The target is a bacterial response regulator, with the sequence: MTLGSQRRALIVEDEYLFAMSLAVDMQALGFDTCDVAANAQDAFLQAMENLPDIVLMDVNLEGGREGIEAARWLREVGDVPVVFVTAYTDRDTVERIHEQVPDAPVIAKTLYRERLPSVVAAVQASW

The starting design is a 63-residue minibinder, with the sequence: MEYKVFEFDLNGYDSSPAIEELLKPFRFMRENPGTPVIIYLTLDGKDYLFVYDENGKKIFSAQ

Co-folded model of the target and the binder:
């Protein structure tokens, strides 16, 4: 066991204060390194530089639903678990997520603090 | 040991089409295990270098 080398989270969110809130919660869940990308391109380049152990992905990036495509790209770089944290939980959005990024959990932004610990624990259980 | 080299000049491209091109080296590494890869990338006025070993692990990067 490598105790000094813990898990790295990548948070993809263009609202800075919310991204920082997610980072604080992920650090409390044992992710020693929490990095933030404000857009899909930056997320992809950061993942190329250092592959994260988990990605927290907003669906709505750059004024559209680029987060779903970004998650698909990140899975091409590596076999990286993605958890969506988003304001968009309508049926069409969830169906598109399941089509392009199968088995990715989706958390409503209004419930993130309540839901994040159990969802992250479920992802970690598969490790 | 021969490296597979990818060169991308994507400066001025829309983000999504540019990233789709950048998936090609990763698909190559999955389809051709055991071949190390070098990626030269120019994007948004910046030059990047990424080097992946024969196991698909990134071993160098520079801007």
């Amino acid at each position: 066991m490598t105790l000094g080398s813990q898990r790295r989270a990548l948070i993809v969110e263009d609202e800075y204060l919310f991204a920082m809130s997610l980072a604080v919660d992920m650090q409390a869940l044992g992710f020693d390194t929490c990095d933030v990308a404000a857009n899909a391109q930056d997320a992809f380049l950061q993942a190329m530089e250092n592959l994260p152990d988990i990605v927290l992905m907003d669906v709505n990036l750059e004024g559209g639903r680029e987060g779903i495509e970004a998650a698909r790209w990140l899975r091409e770089v590596g076999d990286v678990p993605v958890v969506f944290v988003t304001a968009y939980t309508d049926r069409d959005t969830v169906e598109r997520i399941h089509e392009q990024v199968p088995d990715a959990p989706v958390i409503a932004k209004t419930l993130y603090r309540e839901r994040l610990p159990s969802v992250v624990a479920a992802v970690q259980a598969s490790w | 040991m021969e490296y597979k080299v990818f060169e991308f000049d994507l400066n001025g491209y829309d983000s999504s089409p540019a990233i789709e091109e950048l998936l090609k080296p990763f698909r190559f590494m999955r389809e051709n295990p055991g071949t190390p890869v070098i990626i030269y990338l120019t994007l948004d006025g910046k030059d990047y270098l990424f080097v992946y070993d024969e196991n698909g692990k990134k071993i160098f990067s520079a801007q």

The site is a largely helical patch of the target. Phe44, Leu45, Met48, Trp73 and Val77 supply its nonpolar surface, alongside the polar Gln41 and the acidic Glu49 and Glu76. The binder lays its first helix across Gln41, Phe44, Trp73 and Glu76, while its strands and loops meet Gln41, Leu45, Met48 and Glu49. Every complex described here is a model, and every binding outcome is computed from those models rather than measured. Each mutant is built on, and compared with, the best design so far, called the working design.

With arginine in place of the binder's Phe26, predicted binding is greatly reduced. The phenylalanine ring, on the first helix, rests against target Met48, Glu76 and Val77. The mutant yields no reliable complex, but a likely explanation is that a flexible, charged side chain substitutes poorly for a ring on this mostly nonpolar surface, even with a glutamate nearby.

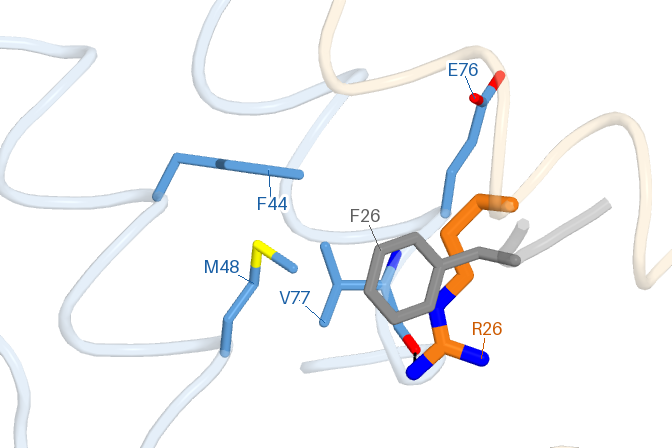
Arginine (orange) in place of binder Phe26 (gray), with target Phe44, Met48, Glu76 and Val77 in blue. In every panel, a dashed line is a polar contact in that particular model; only those that persist from model to model count as bonds in the text.

Aspartate in place of the binder's Tyr52 gives a mutant predicted to bind far more weakly. From the third strand, the tyrosine hydrogen-bonds to the backbone of target Met48. No dependable arrangement emerges for the mutant. Aspartate is much shorter, and its charged carboxylate cannot donate a hydrogen bond as the tyrosine hydroxyl can, which may account for the loss.

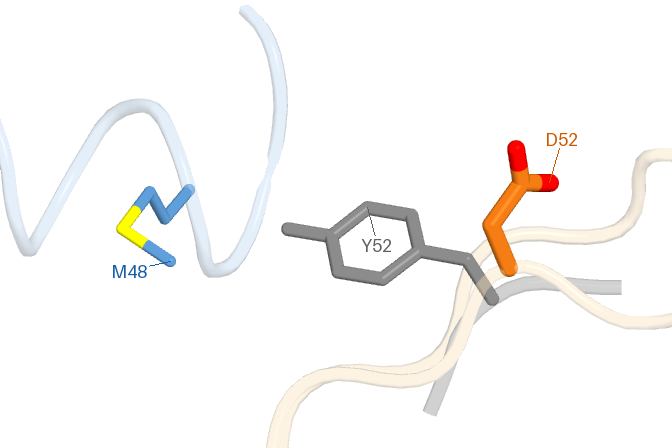
Aspartate in place of binder Tyr52, beside target Met48.

Proline in place of the binder's Ser15 greatly improves predicted binding. The serine's hydrogen bond to target Gln41 gives way to packing against the same residue, and binder Ile19 gains contact with target Ala40. Proline is often comfortable at the start of a helix, so it may help seat this end of the binder. This mutant becomes the working design.

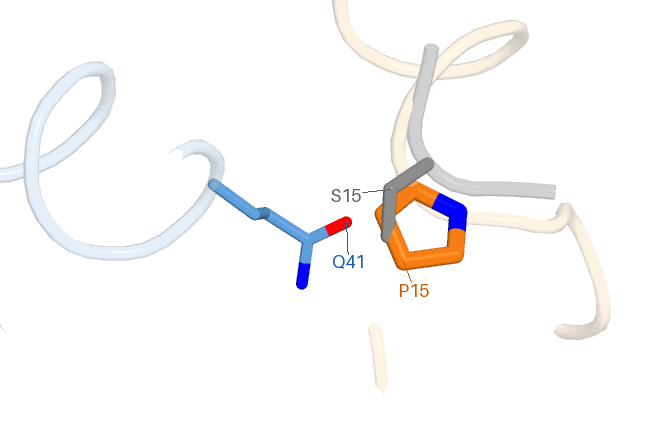
Proline in place of binder Ser15, beside target Gln41.

When glutamine is put in place of the binder's Ala18, predicted binding falls sharply. The alanine only grazes target Gln41, and the glutamine finds no lasting partner. Binder Pro15 and Asp44 both lose Gln41, and Ile19 loses target Ala40. The longer side chain seems to disturb how its neighbors settle against the target.

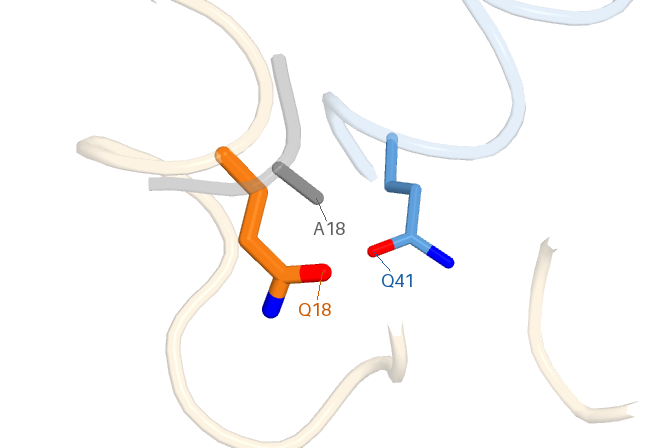
Glutamine in place of binder Ala18, near target Gln41.

A mutant with phenylalanine in place of the binder's Tyr13 is predicted to bind much more weakly. Neither residue at this loop position keeps contact with the target, yet binder Ile19 parts from target Ala40, and binder Phe26 from target Glu76. The contacts do not reveal why removing a hydroxyl does this; it may support the binder's own structure.

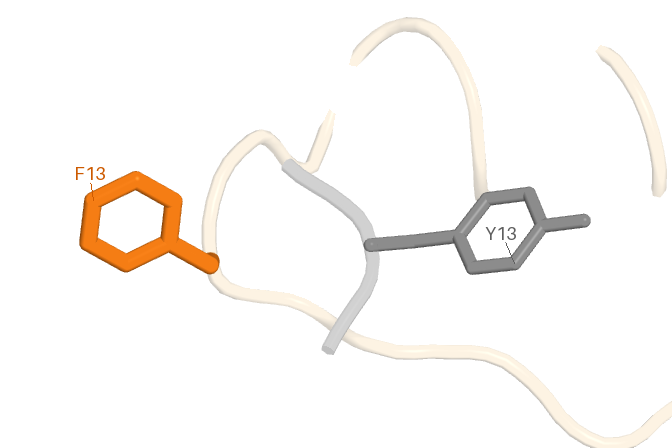
Phenylalanine in place of binder Tyr13, with the earlier binder overlaid on the new pose.

Arginine in place of the binder's Ser61 reduces predicted binding. In the working design this serine, on the fourth strand, hydrogen-bonds to target Glu49. Arginine might seem a natural partner for glutamate, but here it makes no steady contact. Binder Tyr52 recovers its bond to the backbone of target Met48, while binder Phe26 loses target Glu76. A short hydroxyl side chain apparently fits this spot better.

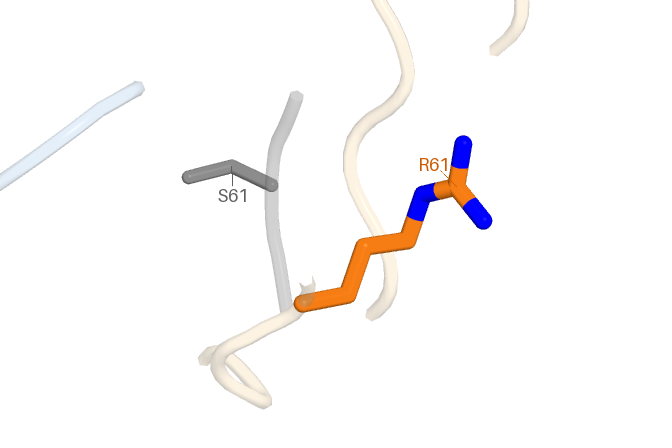
Arginine in place of binder Ser61, with the earlier binder overlaid on the new pose.

The binder with serine in place of Pro15, lysine in place of Pro17 and tyrosine in place of Phe60 is predicted to bind more tightly. The restored serine both hydrogen-bonds to target Gln41 and packs against it, and binder Tyr52 again bonds to the backbone of target Met48. Binder positions 17 and 60 have no steady target contact before or after, so any effect of theirs is probably indirect. The gain cannot be assigned to one mutation, and all three pass into the working design.

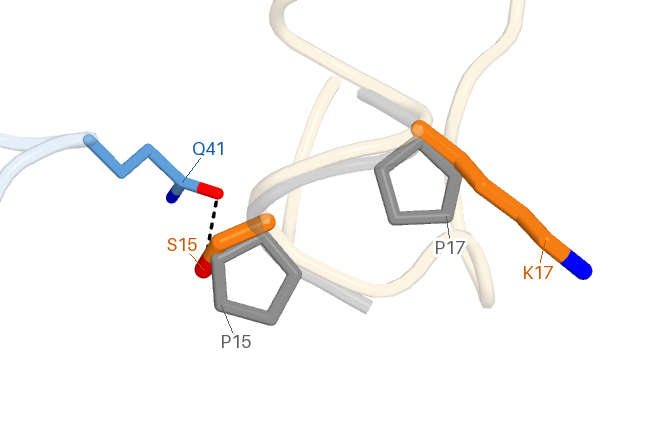
Serine in place of binder Pro15 and lysine in place of Pro17, with target Gln41.

Predicted binding is reduced with leucine in place of the binder's Phe26. The ring now spans target Phe44, Met48, Glu76 and Val77, whereas leucine reaches only Phe44 and Val77. Binder Leu23 also loses target Trp73, and the hydrogen bonds from binder Tyr52 and Ser61 disappear. Nonpolar character alone seems insufficient here without the breadth of the ring.

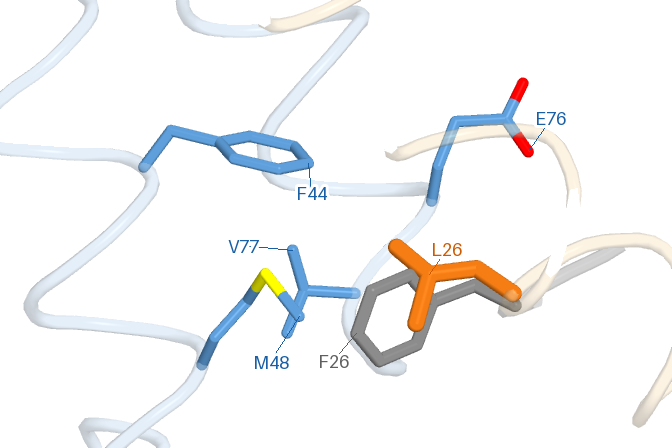
Leucine in place of binder Phe26, among target Phe44, Met48, Glu76 and Val77.

Glutamate in place of the binder's Lys17, lysine in place of Glu31 and asparagine in place of Thr42 leave predicted binding essentially unchanged. None of these positions holds a target contact in either design, which may be why the set is tolerated despite its charge reversals. Binder Glu20 gains a hydrogen bond to target Trp73 without evident benefit, and the working design stays as it is.

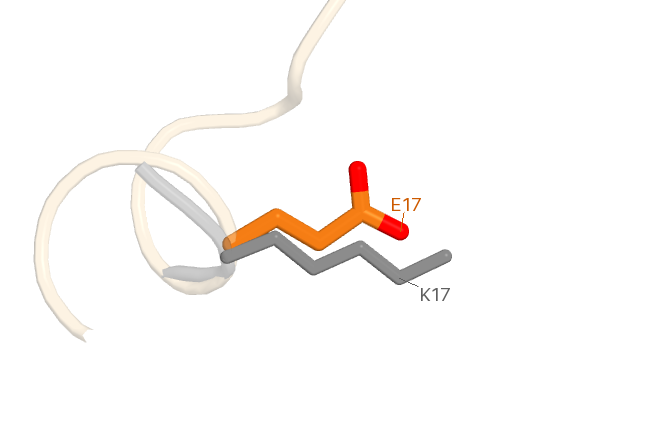
Glutamate in place of binder Lys17, with no target residue close enough to show.

With aspartate in place of the binder's Phe26, the mutant is predicted to bind far more weakly. The model cannot place it with confidence. Aspartate is too short to cover target Phe44, Met48 and Val77 as the ring does, and it would bring negative charge near target Glu76. Both drawbacks plausibly contribute.

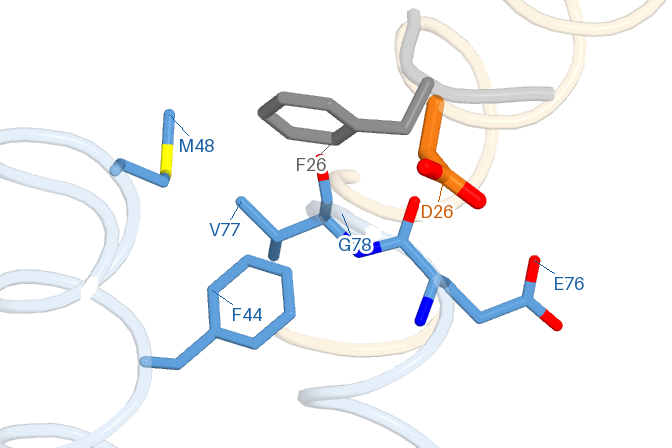
Aspartate in place of binder Phe26, overlaid on the earlier pose with target Phe44, Met48, Glu76 and Val77.

Arginine in place of the binder's Leu22, tyrosine in place of Arg30 and threonine in place of Lys58 together cause a large drop in predicted binding. In the working design, Leu22 lies against target Phe44, Arg30 forms a salt bridge and a backbone hydrogen bond with target Glu76, and Lys58 packs against target Glu49 and bonds to its backbone. The mutant has no trustworthy pose. It adds charge at a nonpolar contact and removes charge beside glutamates, and any of these changes could be responsible.

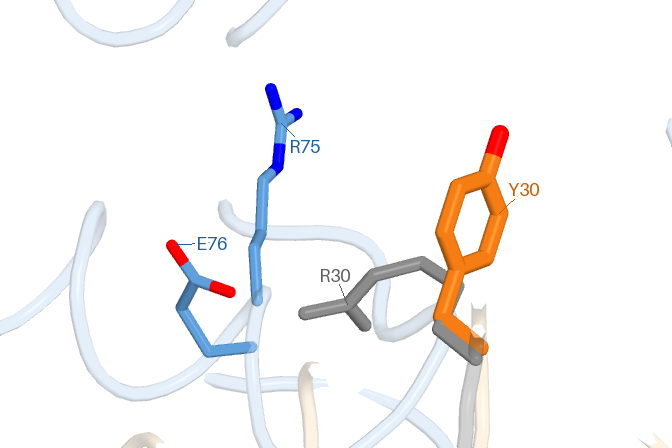
Tyrosine in place of binder Arg30, overlaid on the earlier pose with target Arg75 and Glu76.

Given lysine in place of Asn11, phenylalanine in place of Lys58 and arginine in place of Ser61, the binder is predicted to bind much more weakly. Binder position 11 stays clear of the target. Phe58 still packs against target Glu49 but lacks the lysine's backbone bond, and this time Arg61 does form a salt bridge with Glu49. Binder Glu20 gains another with target Arg72. However, binder Ser15 and Ile19 stop packing against target Gln41, and binder Phe26 leaves target Phe44. The new charge pairs apparently cannot offset what is lost.

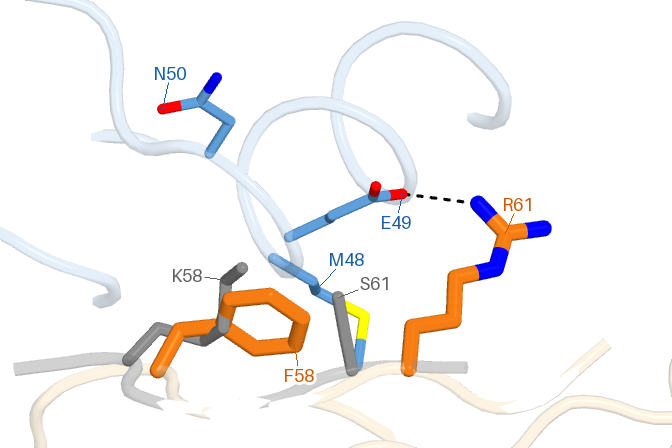
Phenylalanine in place of binder Lys58 and arginine in place of Ser61, near target Met48, Glu49 and Asn50.

Predicted binding is greatly reduced by arginine in place of the binder's Glu20, valine in place of Leu23 and tyrosine in place of Phe50. Arg20 lies against target Trp73, which the glutamate only brushes, and Val23 keeps the leucine's partners, target Phe44, Trp73 and Glu76. Tyr50 retains target Met48 but loses Glu49. Binder Ser15 no longer packs against target Gln41, and the Tyr52 backbone bond goes, though binder Arg27 and Lys58 gain packing. The smaller valine may fill its space less well, but its share is not isolated.

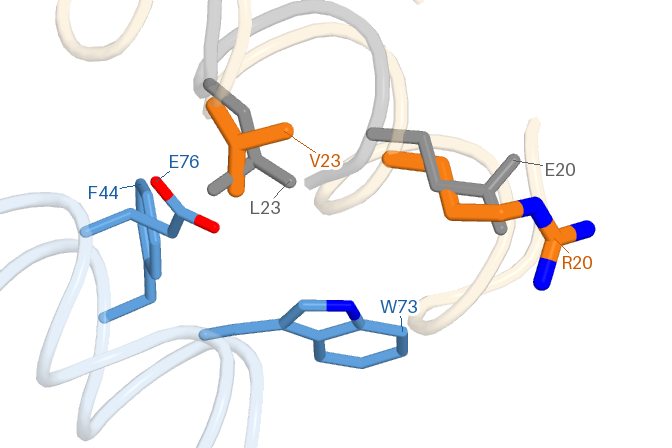
Valine in place of binder Leu23 and arginine in place of Glu20, with target Phe44, Trp73 and Glu76.

A mutant carrying tyrosine in place of the binder's Leu23, tyrosine in place of Leu43 and arginine in place of Tyr48 is predicted to bind far more weakly. Tyr23 keeps target Trp73 and Glu76 but loses Phe44. Tyr43 preserves the packing on target Gln41 and Leu45, and Arg48 trades a glancing contact with Leu45 for a salt bridge to target Glu49. Despite some gains elsewhere, the binder's helix loses the bond from Ser15 to target Gln41, the packing of Ser16 on Trp73 and the salt bridge from Arg27 to Glu76. The added bulk may shift the helix.

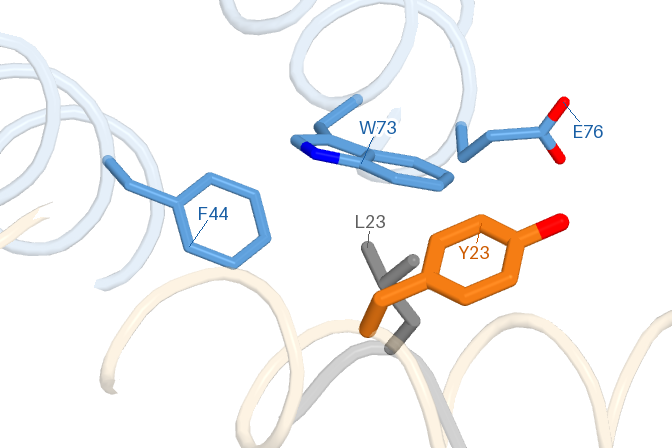
Tyrosine in place of binder Leu23, with target Phe44, Trp73 and Glu76.

Tyrosine in place of the binder's Phe26, glutamine in place of Leu41 and glutamine in place of Lys58 sharply reduce predicted binding. No convincing complex is found. The mutations add a hydroxyl to the ring facing target Met48 and Val77, make polar a strand residue that skims target Leu45, and remove a positive charge beside target Glu49. Their separate effects are unknown.

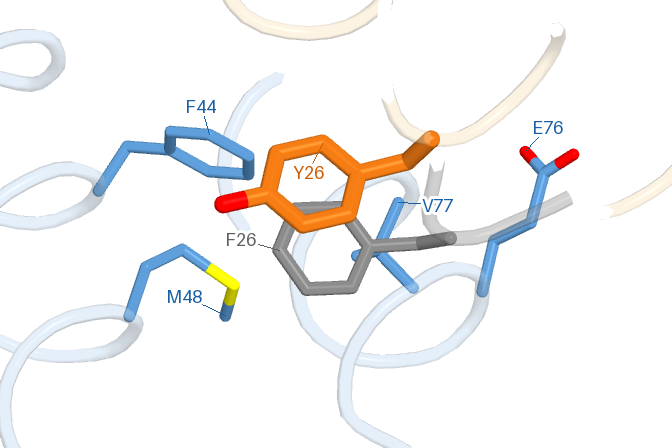
Tyrosine in place of binder Phe26, with target Phe44, Met48, Glu76 and Val77.

With aspartate in place of the binder's Ala18, glutamate in place of Tyr48 and leucine in place of Phe50, predicted binding is greatly reduced. Ala18 and Tyr48 lightly touch target Gln41 and Leu45, respectively, while Phe50 covers target Met48 and Glu49. The mutant's placement is uncertain. Possible causes include crowding at position 18, repulsion between the new glutamate and target Glu49, and loss of the ring at position 50.

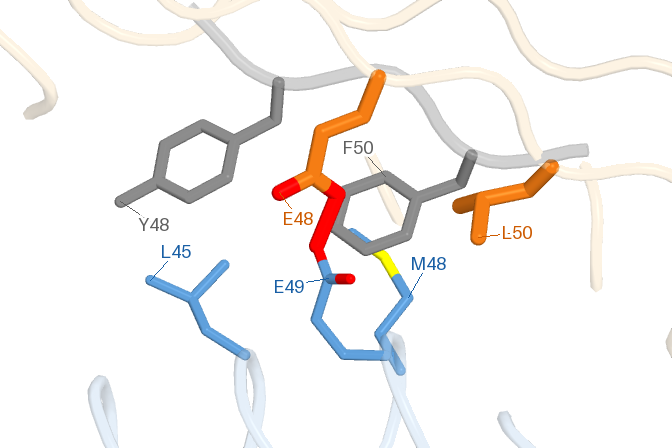
Leucine in place of binder Phe50 and glutamate in place of Tyr48, near target Leu45, Met48 and Glu49.

Asparagine in place of the binder's Ile39 yields a mutant predicted to bind much more weakly. Either residue, on the second strand, makes only marginal contact with target Met48. Binder Tyr48 gains packing on target Leu45, but binder Ser15 loses target Gln41 altogether and binder Phe26 loses target Glu76. Such distant changes suggest that the isoleucine supports the binder's fold, which a polar residue less suited to strands would do poorly.

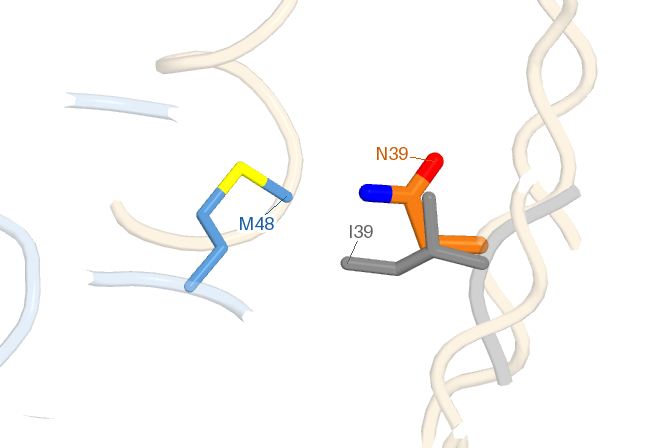
Asparagine in place of binder Ile39, near target Met48.

Predicted binding drops steeply with lysine in place of the binder's Ile19, methionine in place of Leu23 and leucine in place of Phe50. Ile19 nestles among target Ala40, Gln41, Phe44 and Trp73, Leu23 shares Phe44 and Trp73, and Phe50 rests on Met48 and Glu49. The mutant settles into no reliable pose. Burying a lysine charge against aromatic residues could be costly, although the other mutations may contribute too.

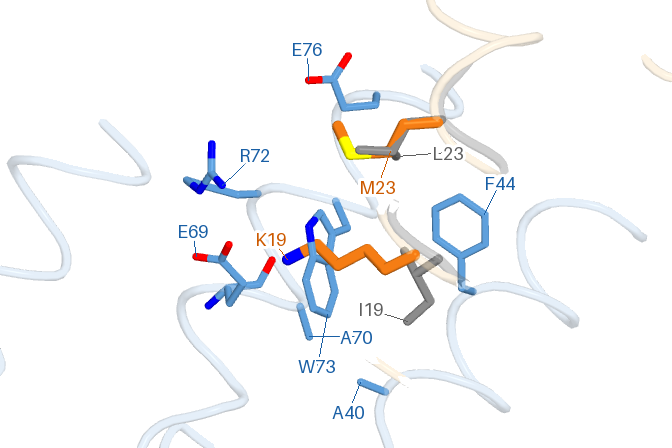
Lysine in place of binder Ile19 and methionine in place of Leu23, overlaid on the earlier pose with target residues including Ala40, Phe44, Trp73 and Glu76.

The best design overall is the working design that emerged from the mutations at positions 15, 17 and 60, with the sequence: MEYKVFEFDLNGYDSSKAIEELLKPFRFMRENPGTPVIIYLTLDGKDYLFVYDENGKKIYSAQ

Its modeled interface is confident, and it is predicted to bind far more tightly than the starting design. Because Ser15 was restored, it differs only by lysine in place of Pro17 and tyrosine in place of Phe60. Neither holds a target contact, so the contacts do not directly explain their benefit.

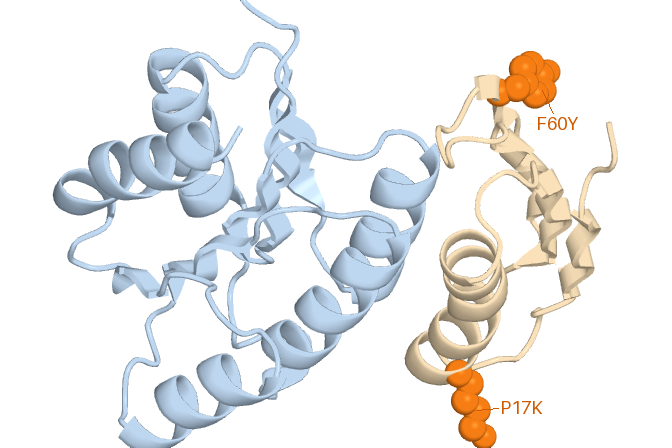
The final complex, with the target in pale blue, the binder in pale orange and the side chains that differ from the start as orange spheres.

Against this target, the predictions favor a nonpolar helical face, with binder Ile19, Leu22 and Leu23 over the patch formed by target Phe44 and Trp73, and Phe26 reaching Met48 and Val77. The evidence is clearest at binder position 26, where phenylalanine outperforms leucine and, by a wide margin, charged residues. From the binder's sheet, Leu43 and Phe50 extend the packing over target Leu45 and Met48. Support for the residues at 19, 22, 23, 43 and 50 is less direct, since they were changed only in combinations.

Around this core, the favored design places binder Arg27 and Arg30 against target Glu76, Tyr52 at the backbone of Met48, and Lys58 and a short Ser61 at Glu49. Target Gln41 is met by binder Asp44 and by serine or proline at position 15, with a small alanine at 18. The predictions argue against putting charge into the nonpolar core, enlarging position 18, or gaining a salt bridge at the expense of existing contacts. They also favor keeping binder Tyr13 and Ile39, which matter despite having little or no contact with the target.